Substitutions in a minibinder against a bacterial protein-tyrosine-phosphatase

The target, a protein-tyrosine-phosphatase from unclassified Betaproteobacteria: MHRVLFVCTGNIFRSLTAEHALRRALNGRSGVHVSSAGTADYPYVVRPNVRDYLRAKGFDVGGHQRRTLTREILEESHLVIAMSTDHHAHILERYGLAVPLFLEASGDGAAALPDIEEAVLDYQTNPAAVDAHVHATIDRIIALASRLAGRLDALLNRDSIVRSA

The starting design, a 76-residue minibinder: QFRFDWSALVDSPQSSEEDREEFLKAFKRPVLGRVPESVDLSDLSEEELRIMQIYVDAAREKGLTLREAAKDLAKI

This is the structural model for those sequences.
């Protein structure tokens, strides 16, 4: 059994999406378990706009139980993927592990997946731009997860990007 | 039916209108997909009010001020 872990801040948007998207792309493949966690220790709740768009894409997240990242969760994992650079930095600083970014692992370079406030400067007064960012991010994660699924065996061979030397 | 308890946002002498504004801004951040005109609750659904109550209650349990809790809500 190989365990793949996605990490973001709240575990209610980016890592949740990546978990569901990769699980779907694996299409019942045995021997791989996909999960997610958040770096923040706060009981975040999946918000209606994220939930509703995920449902529109065929994902039912109503039963999602967000969880706080721990050393035990990391140690159970064979491949740990940070959704953005701040999550990579958190894992490195707190746990001493250098983990790949989602876009790196998907073969798209080292770009970050920004949170809403990083991408939408006027997020408090512009709901259309907020929804557009949420939808675009979800769509992008779904597409990249399909690419990641095709690269998964190479990544699990553990000779390139899973941990620092 | 569900009635949000605003008194949970004012649980110390340091709680101010500015602190409530910052917490509400953090709560209404882009993941909600809604942009309220003011700090009032009239544009929040019952579901959103229940979520906000969960966040306020958790901040109280953690001993966080509203300002500290707002910083925790800044990223997801």
């Amino acid at each position: 059994m190989h365990r793949v872990l996605f990490v973001c801040t709240g575990n209610i948007f980016r890592s949740l999406t990546a978990e569901h998207a990769l699980r779907r792309a694996l299409n019942g493949r045995s021997g791989v378990h996909v999960s997610s966690a958040g770096t923040a220790d706060y009981p975040y709740v999946v918000r209606p706009n994220v939930r509703d768009y995920l449902r529109a894409k065929g994902f039912d997240v109503g039963g999602h139980q967000r969880r706080t990242l721990t050393r035990e969760i990391l140690e159970e994992s064979h491949l740990v993927i940070a959704m953005s650079t701040d999550h990579h930095a958190h894992i490195l600083e707190r746990y001493g592990l250098a983990v790949p970014l989602f876009l790196e692992a998907s073969g798209d370079g080292a770009a970050a997946l920004p949170d809403i406030e990083e991408a939408v400067l006027d997020y408090q007064t512009n709901p259309a731009a907020v929804d557009a960012h949420v939808h675009a991010t979800i769509d992008r994660i779904i597409a990249l997860a399909s690419r990641l699924a095709g690269r998964l065996d190479a990544l699990l061979n553990r000779d390139s990007i899973v941990r620092s030397a | 039916q569900f009635r949000f308890d605003w008194s949970a946002l004012v649980d110390s002498p340091q709680s101010s209108e500015e602190d409530r504004e910052e917490f509400l801004k953090a709560f209404k951040r882009p993941v909600l997909g809604r942009v309220p005109e003011s700090v009032d609750l009239s544009d929040l659904s019952e579901e959103e009010l229940r979520i906000m109550q969960i966040y306020v209650d958790a901040a109280r349990e953690k001993g966080l001020t509203l300002r500290e809790a707002a910083k925790d809500l800044a990223k997801i």

The site on the target consisted largely of loops. It took in the phosphate-binding motif from Cys8 to Arg14, a stretch from Asp41 to Arg51 that included Tyr42, Pro43, Tyr44 and Val45, and a flank formed by Asp115 to Glu117, Tyr123 and Gln124. All structures and binding effects described here were predicted by computation, and none was measured in a laboratory. Each variant was built on the running best and compared with it.

The first variant, R29I/I76S, came out ahead in the prediction and became the running best. The starting design could not be placed reliably on the target, but this one could. The binder's terminal Ser76 made a backbone hydrogen bond with target Gly10, lay against Ile12 and Phe13, and hydrogen-bonded to Asp115. Binder Ile29, in a loop, rested on target Gln124 and Pro127. A small polar chain end plausibly suited a pocket built for phosphate, though either substitution may have contributed.

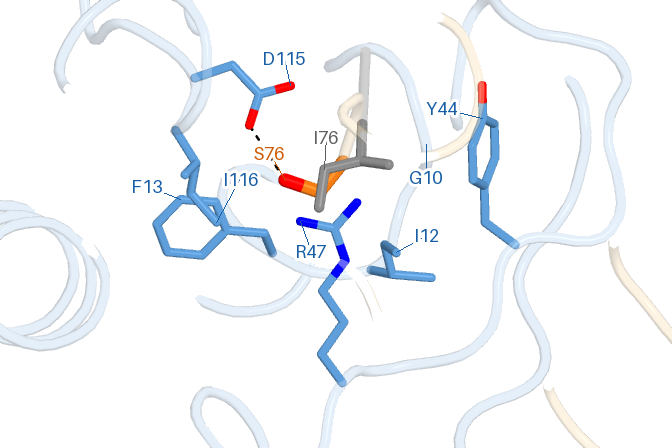
I76S near target Gly10, Ile12, Phe13 and Asp115, with the old side chain gray, the new one orange and target residues blue. These views use one predicted model apiece and draw its polar contacts as dashes; the discussion ignores those that don't recur across predictions.

L32W/I54F scored far below the running best and was dropped. Ile54, on the binder's second helix, had rested against target Pro43 and Val45, while binder Leu32 had only grazed target Pro48. With aromatic rings at both positions, no reliable binding arrangement emerged, perhaps because there was too little room for them.

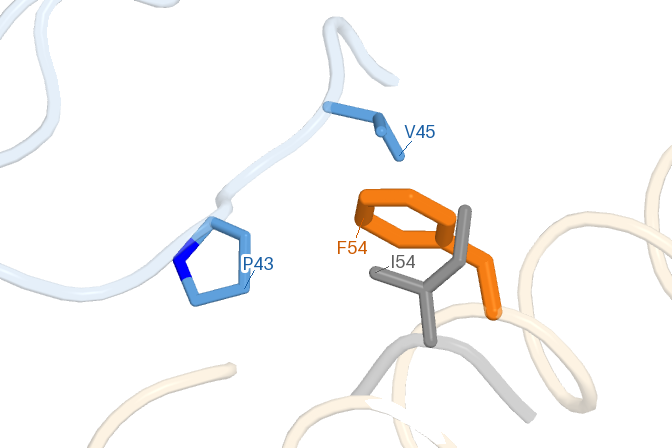
I54F beside target Pro43 and Val45.

V35L/D72H was predicted to boost binding greatly and was carried forward. On the binder's third helix, Asp72 had offered only a backbone hydrogen bond to target Tyr44. His72 lay against both Tyr42 and Tyr44 of the target and hydrogen-bonded to the latter. Binder Leu35 gave up the valine's contact with target Pro127. Elsewhere, binder Ser76 added backbone bonds to target Asn11 and Ile12, and binder Glu47 reached target Pro48. A polar ring meeting two tyrosines seemed the likelier source of the gain, although it was not tested alone.

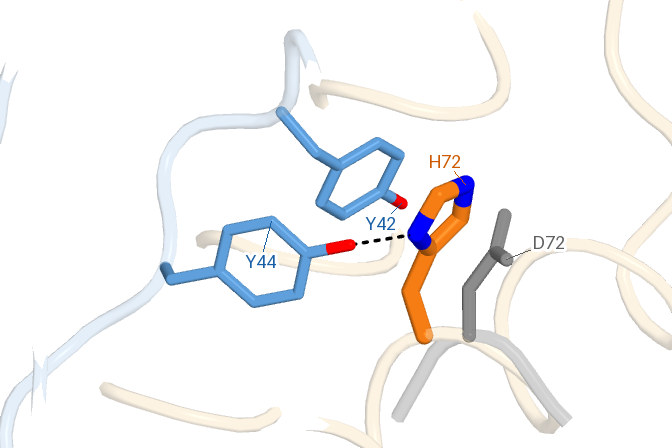
D72H with target Tyr42 and Tyr44.

A26Y/K28Y was predicted to be harmless but of no benefit, and was not kept. Binder Ala26 and Lys28 had only brushed the target around Gln124. The new Tyr26 leaned on target Tyr123 and Gln124 and hydrogen-bonded to the glutamine, while Tyr28 found no lasting partner. These gains may have been offset by the second helix losing contacts with target Tyr42, Pro43 and Pro48.

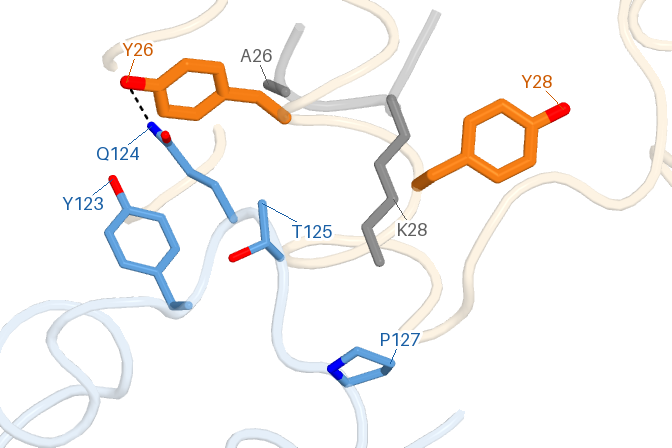
A26Y/K28Y near target Tyr123, Gln124, Thr125 and Pro127.

I54K/H72R was expected to reduce affinity and was set aside. Binder Lys54 still touched target Pro43 and Val45, but brought a charge to a nonpolar patch. Binder Arg72 stayed against target Tyr42 and Tyr44 without the histidine's hydrogen bond. Either change could account for the decline.

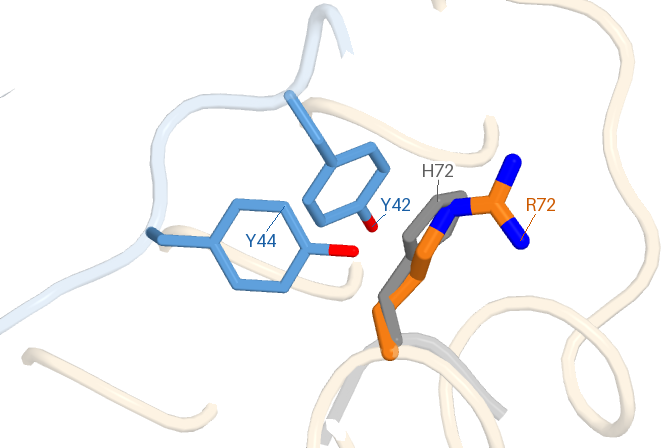
H72R beside target Tyr42 and Tyr44.

A26S/K62E came out behind in the prediction. Binder Lys62 had formed a salt bridge with target Asp41, bonded to its backbone and lain along Tyr42. Glu62 kept only the tyrosine contact and put a negative charge near the aspartate. That probably outweighed the new hydrogen bonds from binder Ser26 and Glu22 to target Gln124.

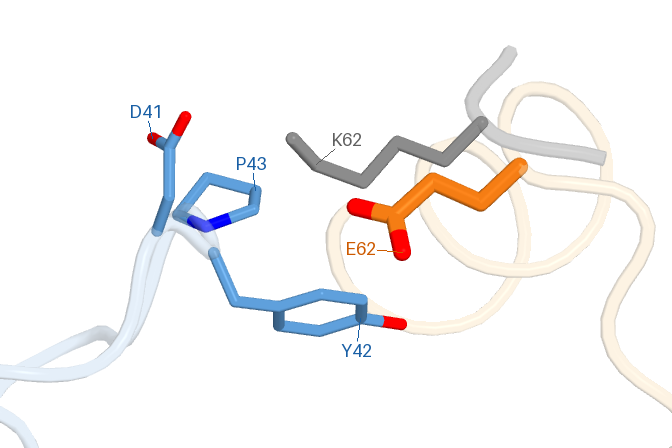
K62E with target Asp41, Tyr42 and Pro43.

L64M/S76I was predicted to diminish binding sharply. Restoring isoleucine at the binder's end added contacts with target Tyr44 and Ile116, but removed the side-chain hydrogen bond to Asp115 and the backbone bonds to Asn11 and Ile12. This suggested that the pocket valued polar bonds above nonpolar bulk. Binder Met64 touched target Tyr42 as the leucine had, yet it may also have carried a cost.

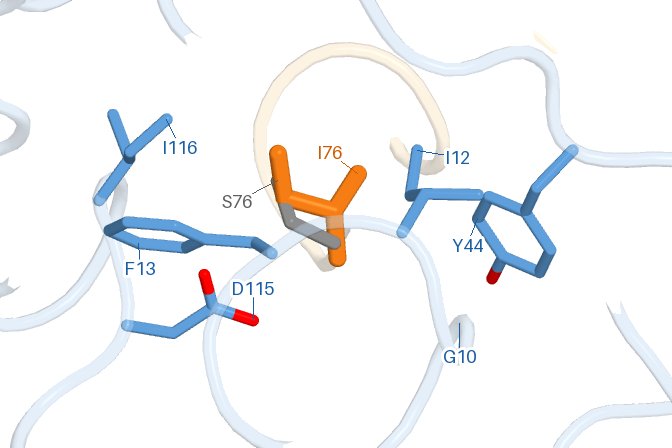
S76I among target Gly10, Ile12, Phe13, Tyr44, Asp115 and Ile116.

A58F/K62E scored far below the running best. Binder Phe58 met the same target residues as the alanine, Tyr42 and Pro43, while Glu62 lost all of the lysine's contacts. Binder Tyr55 also came away from target Tyr44 and Val45. The fall was larger than with A26S/K62E, so the bulky ring may have pushed the helix off the target loop.

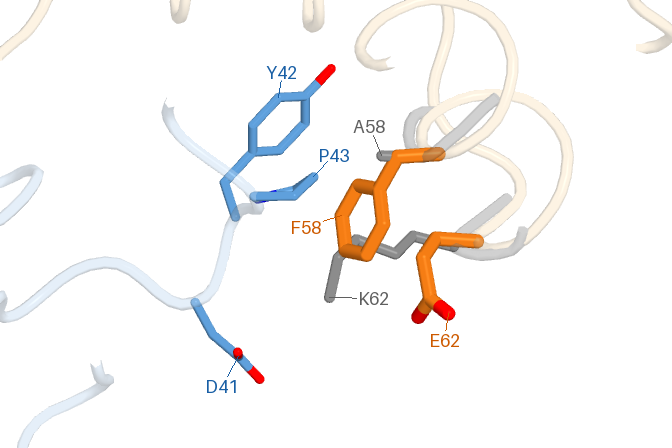
A58F/K62E beside target Asp41, Tyr42 and Pro43.

A58M/K75I was predicted to be very harmful. Binder Ile75 kept the lysine's contact with target Thr9 and added Tyr44, but could not form its salt bridge with Glu117. Binder Met58 reached no new partner, and its neighbours Ile54 and Tyr55 lost contact with target Pro43 and Tyr42, respectively. Crowding at position 58 was again plausible, alongside the lost charge.

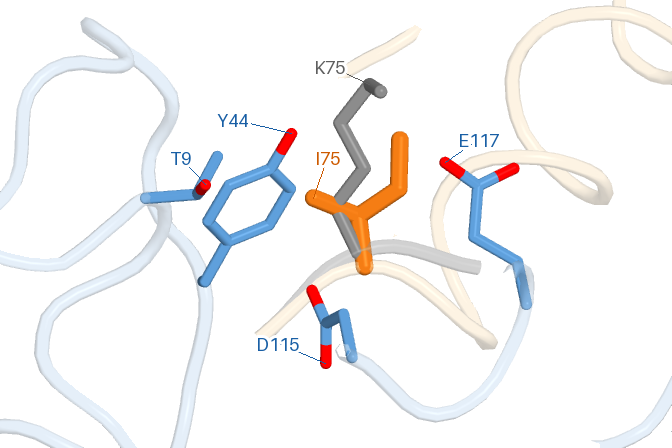
K75I near target Thr9, Tyr44, Asp115 and Glu117.

With K28N/Y55Q, the expected affinity fell. Binder Tyr55 had spread across target Tyr42, Tyr44 and Val45. Gln55 hydrogen-bonded to target Tyr42 and the Pro43 backbone but no longer reached the other two, suggesting that the broad ring mattered. Binder Lys62 also lost its salt bridge with target Asp41. Binder Asn28, like the lysine before it, scarcely met the target.

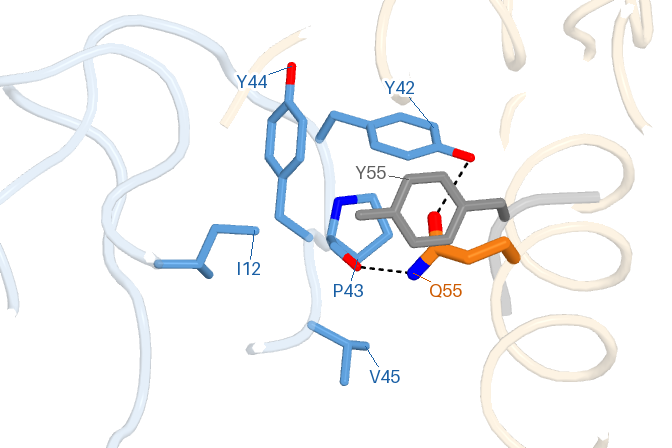
Y55Q with target Ile12 and Tyr42 to Val45.

I51W/I54Y came out far behind in the prediction, and the binder could no longer be placed with any certainty. Its two isoleucines had together covered target Pro43, Val45 and Arg47. As with L32W/I54F, an aromatic at binder position 54 accompanied the loss of a defined complex, though the tryptophan could also have been responsible.

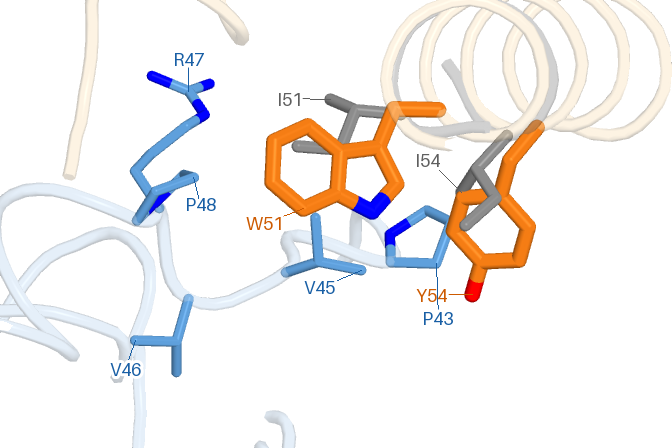
I51W/I54Y near target Pro43, Val45, Arg47 and Pro48.

I51L/K62R was expected to enhance affinity and became the running best. Binder Leu51 stayed on target Val45 and Arg47, and binder Arg62 preserved the lysine's interactions with target Asp41 and Tyr42. Binder Lys75 gained target Tyr44, while binder Tyr55 and Ser76 lost their links to target Val45 and Asn11, respectively. Arginine can pair especially well with a carboxylate, but the contacts did not clearly explain the gain.

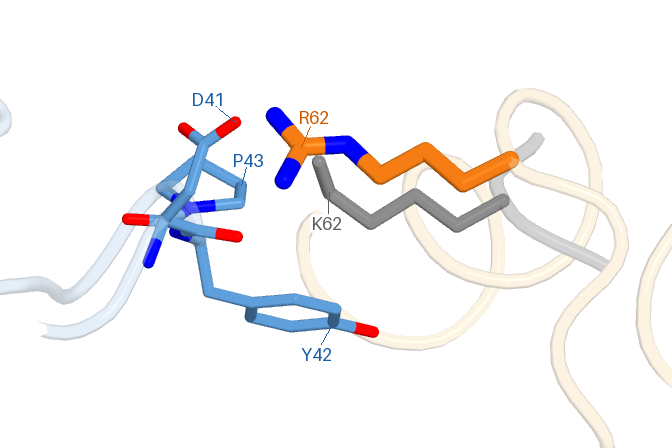
K62R beside target Asp41, Tyr42 and Pro43.

A8E/P30L scored below this new running best. Binder position 8 had no lasting target contact before or after. Leu30, unlike the proline, reached target Tyr123 and made a backbone hydrogen bond to Arg47. Meanwhile binder Glu47 and Leu51 came off target Pro48 and Arg47, and binder Arg62 lost its salt bridge. The loop seemed to engage at the second helix's expense.

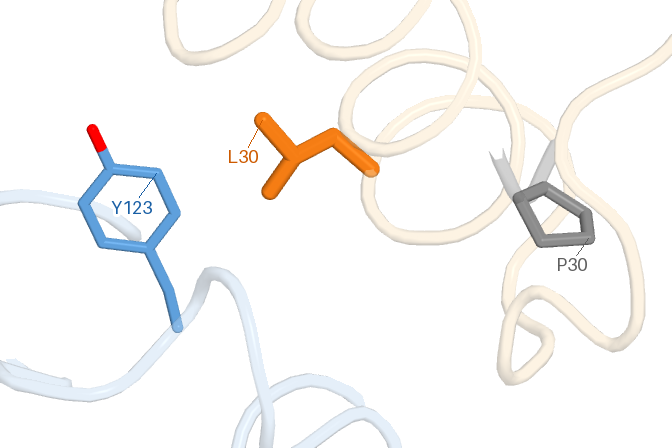
P30L near target Tyr123, with the old binder laid onto the new pose.

P30L/L64M was predicted to diminish binding. Here binder Leu30 lay against target Tyr123 and Val130, and binder Met64 remained on target Tyr42. Binder Glu47 lost both target Pro48 and its salt bridge with Arg51, and binder Leu51 again left target Arg47, consistent with the same unfavorable trade.

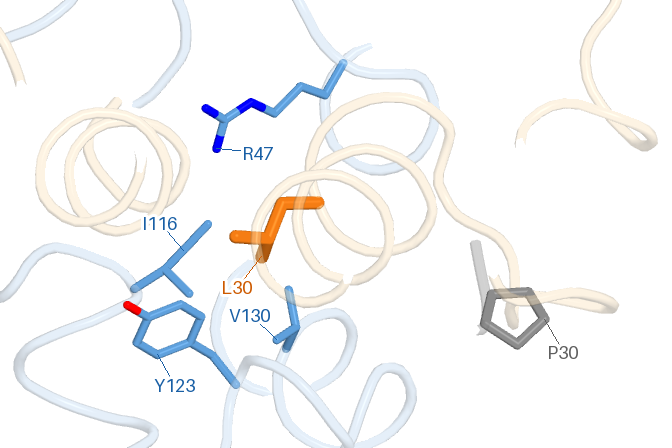
P30L among target Arg47, Ile116, Tyr123 and Val130, with the old binder superimposed on the new pose.

For A8E/L64M, the prediction was a large reduction in affinity. Binder Glu8 made no stable target contact, and Met64 still touched target Tyr42. Binder Glu47 left target Pro48, and binder Ala59 lost its backbone bond to target Tyr42, as it had in L64M/S76I. Methionine may have disturbed the fit around that tyrosine, but these modest changes did not explain the size of the drop.

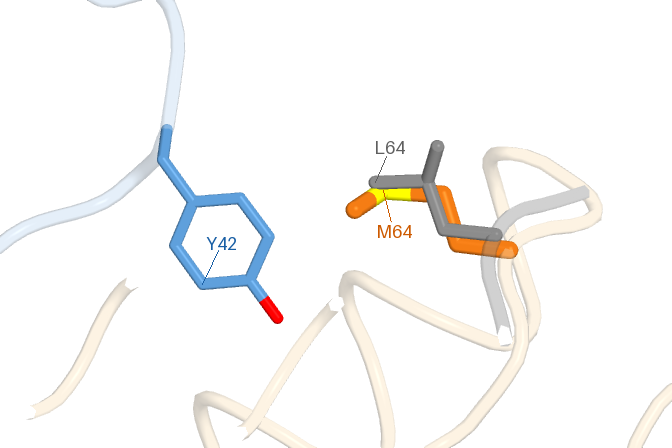
L64M beside target Tyr42.

P30L/V39I came out behind in the prediction. Neither valine nor isoleucine at binder position 39 held on to the target. Binder Leu30 again engaged target Arg47 and Tyr123, with the same losses at binder Glu47, Leu51 and Arg62 as in A8E/P30L. A decline with every partner substitution pointed to P30L itself, perhaps because proline kept the loop in a useful shape.

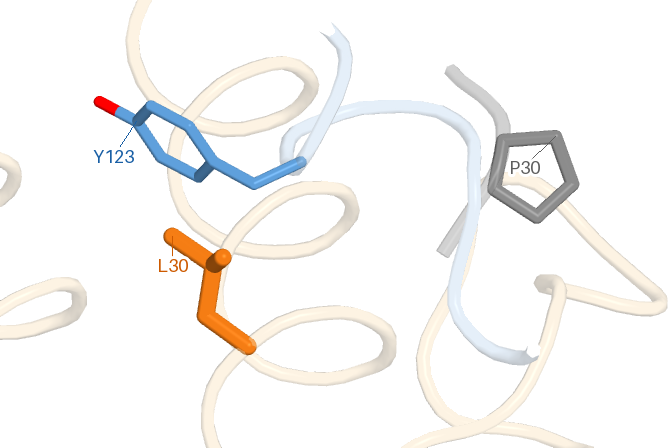
P30L and target Tyr123, with the old binder overlaid on the new pose.

A58R/H72F was predicted to be strongly harmful. Binder Phe72 covered target Tyr42 and Tyr44 and reached Ala40, but had only a backbone bond to Tyr44 in place of the histidine's side-chain bond. Binder Arg58 put a long charged side chain against target Tyr42 and Pro43, and the second helix lost contacts with target Arg47, Pro48 and Arg51. Both crowding and the missing polar group may have contributed.

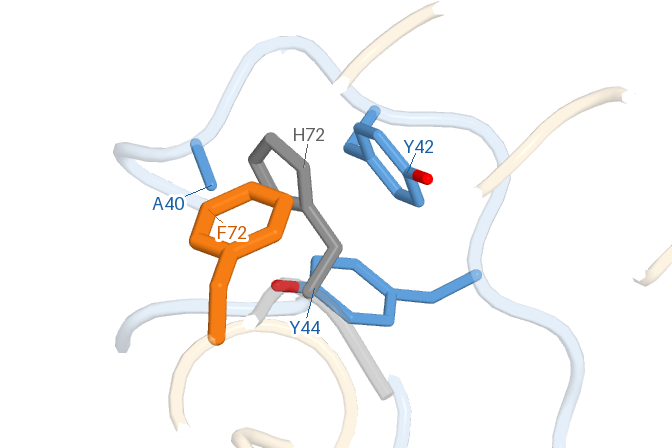
H72F with target Ala40, Tyr42 and Tyr44.

Y55F/A59D scored far below the running best and gave no dependable model of the complex. Binder Tyr55 and Ala59 had each made a backbone hydrogen bond to target Tyr42, and the binder's ring had lain against target Tyr42 and Tyr44. Removing the hydroxyl, placing a carboxylate in this close-fitting spot, or both could have upset the interface.

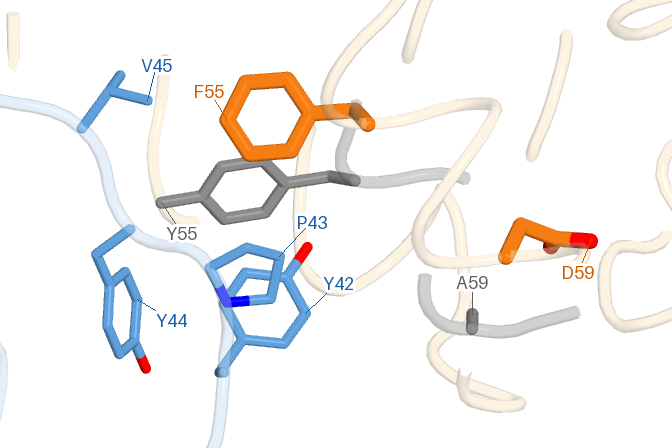
Y55F/A59D near target Tyr42, Pro43, Tyr44 and Val45.

The best design overall carried R29I/V35L/I51L/K62R/D72H/I76S. It came out far ahead of the starting design in the prediction, and its interface was modelled with confidence.

Its sequence: QFRFDWSALVDSPQSSEEDREEFLKAFKIPVLGRLPESVDLSDLSEEELRLMQIYVDAARERGLTLREAAKHLAKS

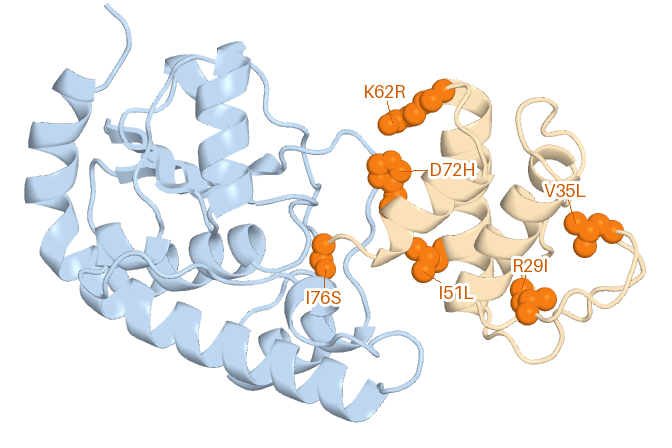
The whole final complex, with the target pale blue, the binder pale orange and side chains that differ from the start as orange spheres.

Taken together, the predictions favored a binder that enclosed target Tyr42 and Tyr44 and placed its chain end at the phosphate-binding loop. Because substitutions came in pairs, the preferences at single positions remained inferences. Around the tyrosines, the favored binder residues were the polar rings of Tyr55 and His72, the small Ala58 and Ala59, and Leu64. At the chain end, a small polar Ser76 bonded to the target's Gly10 backbone and to Asp115, with binder Ala74 and Lys75 making contacts alongside. Aliphatic side chains at binder positions 51 and 54 suited the patch around target Val45. Complementary charges flanked these contacts, with binder Arg62 facing target Asp41 and binder Glu47 facing target Arg51.

The predictions argued against aromatics at binder positions 51 and 54, bulk at 58, acids at 59 and 62, methionine at 64, isoleucine at 75 or 76, and leucine in place of Pro30. Extra contacts around target Tyr123 and Gln124 brought no predicted benefit when the binder's second helix gave up part of its hold on the target between Asp41 and Arg51.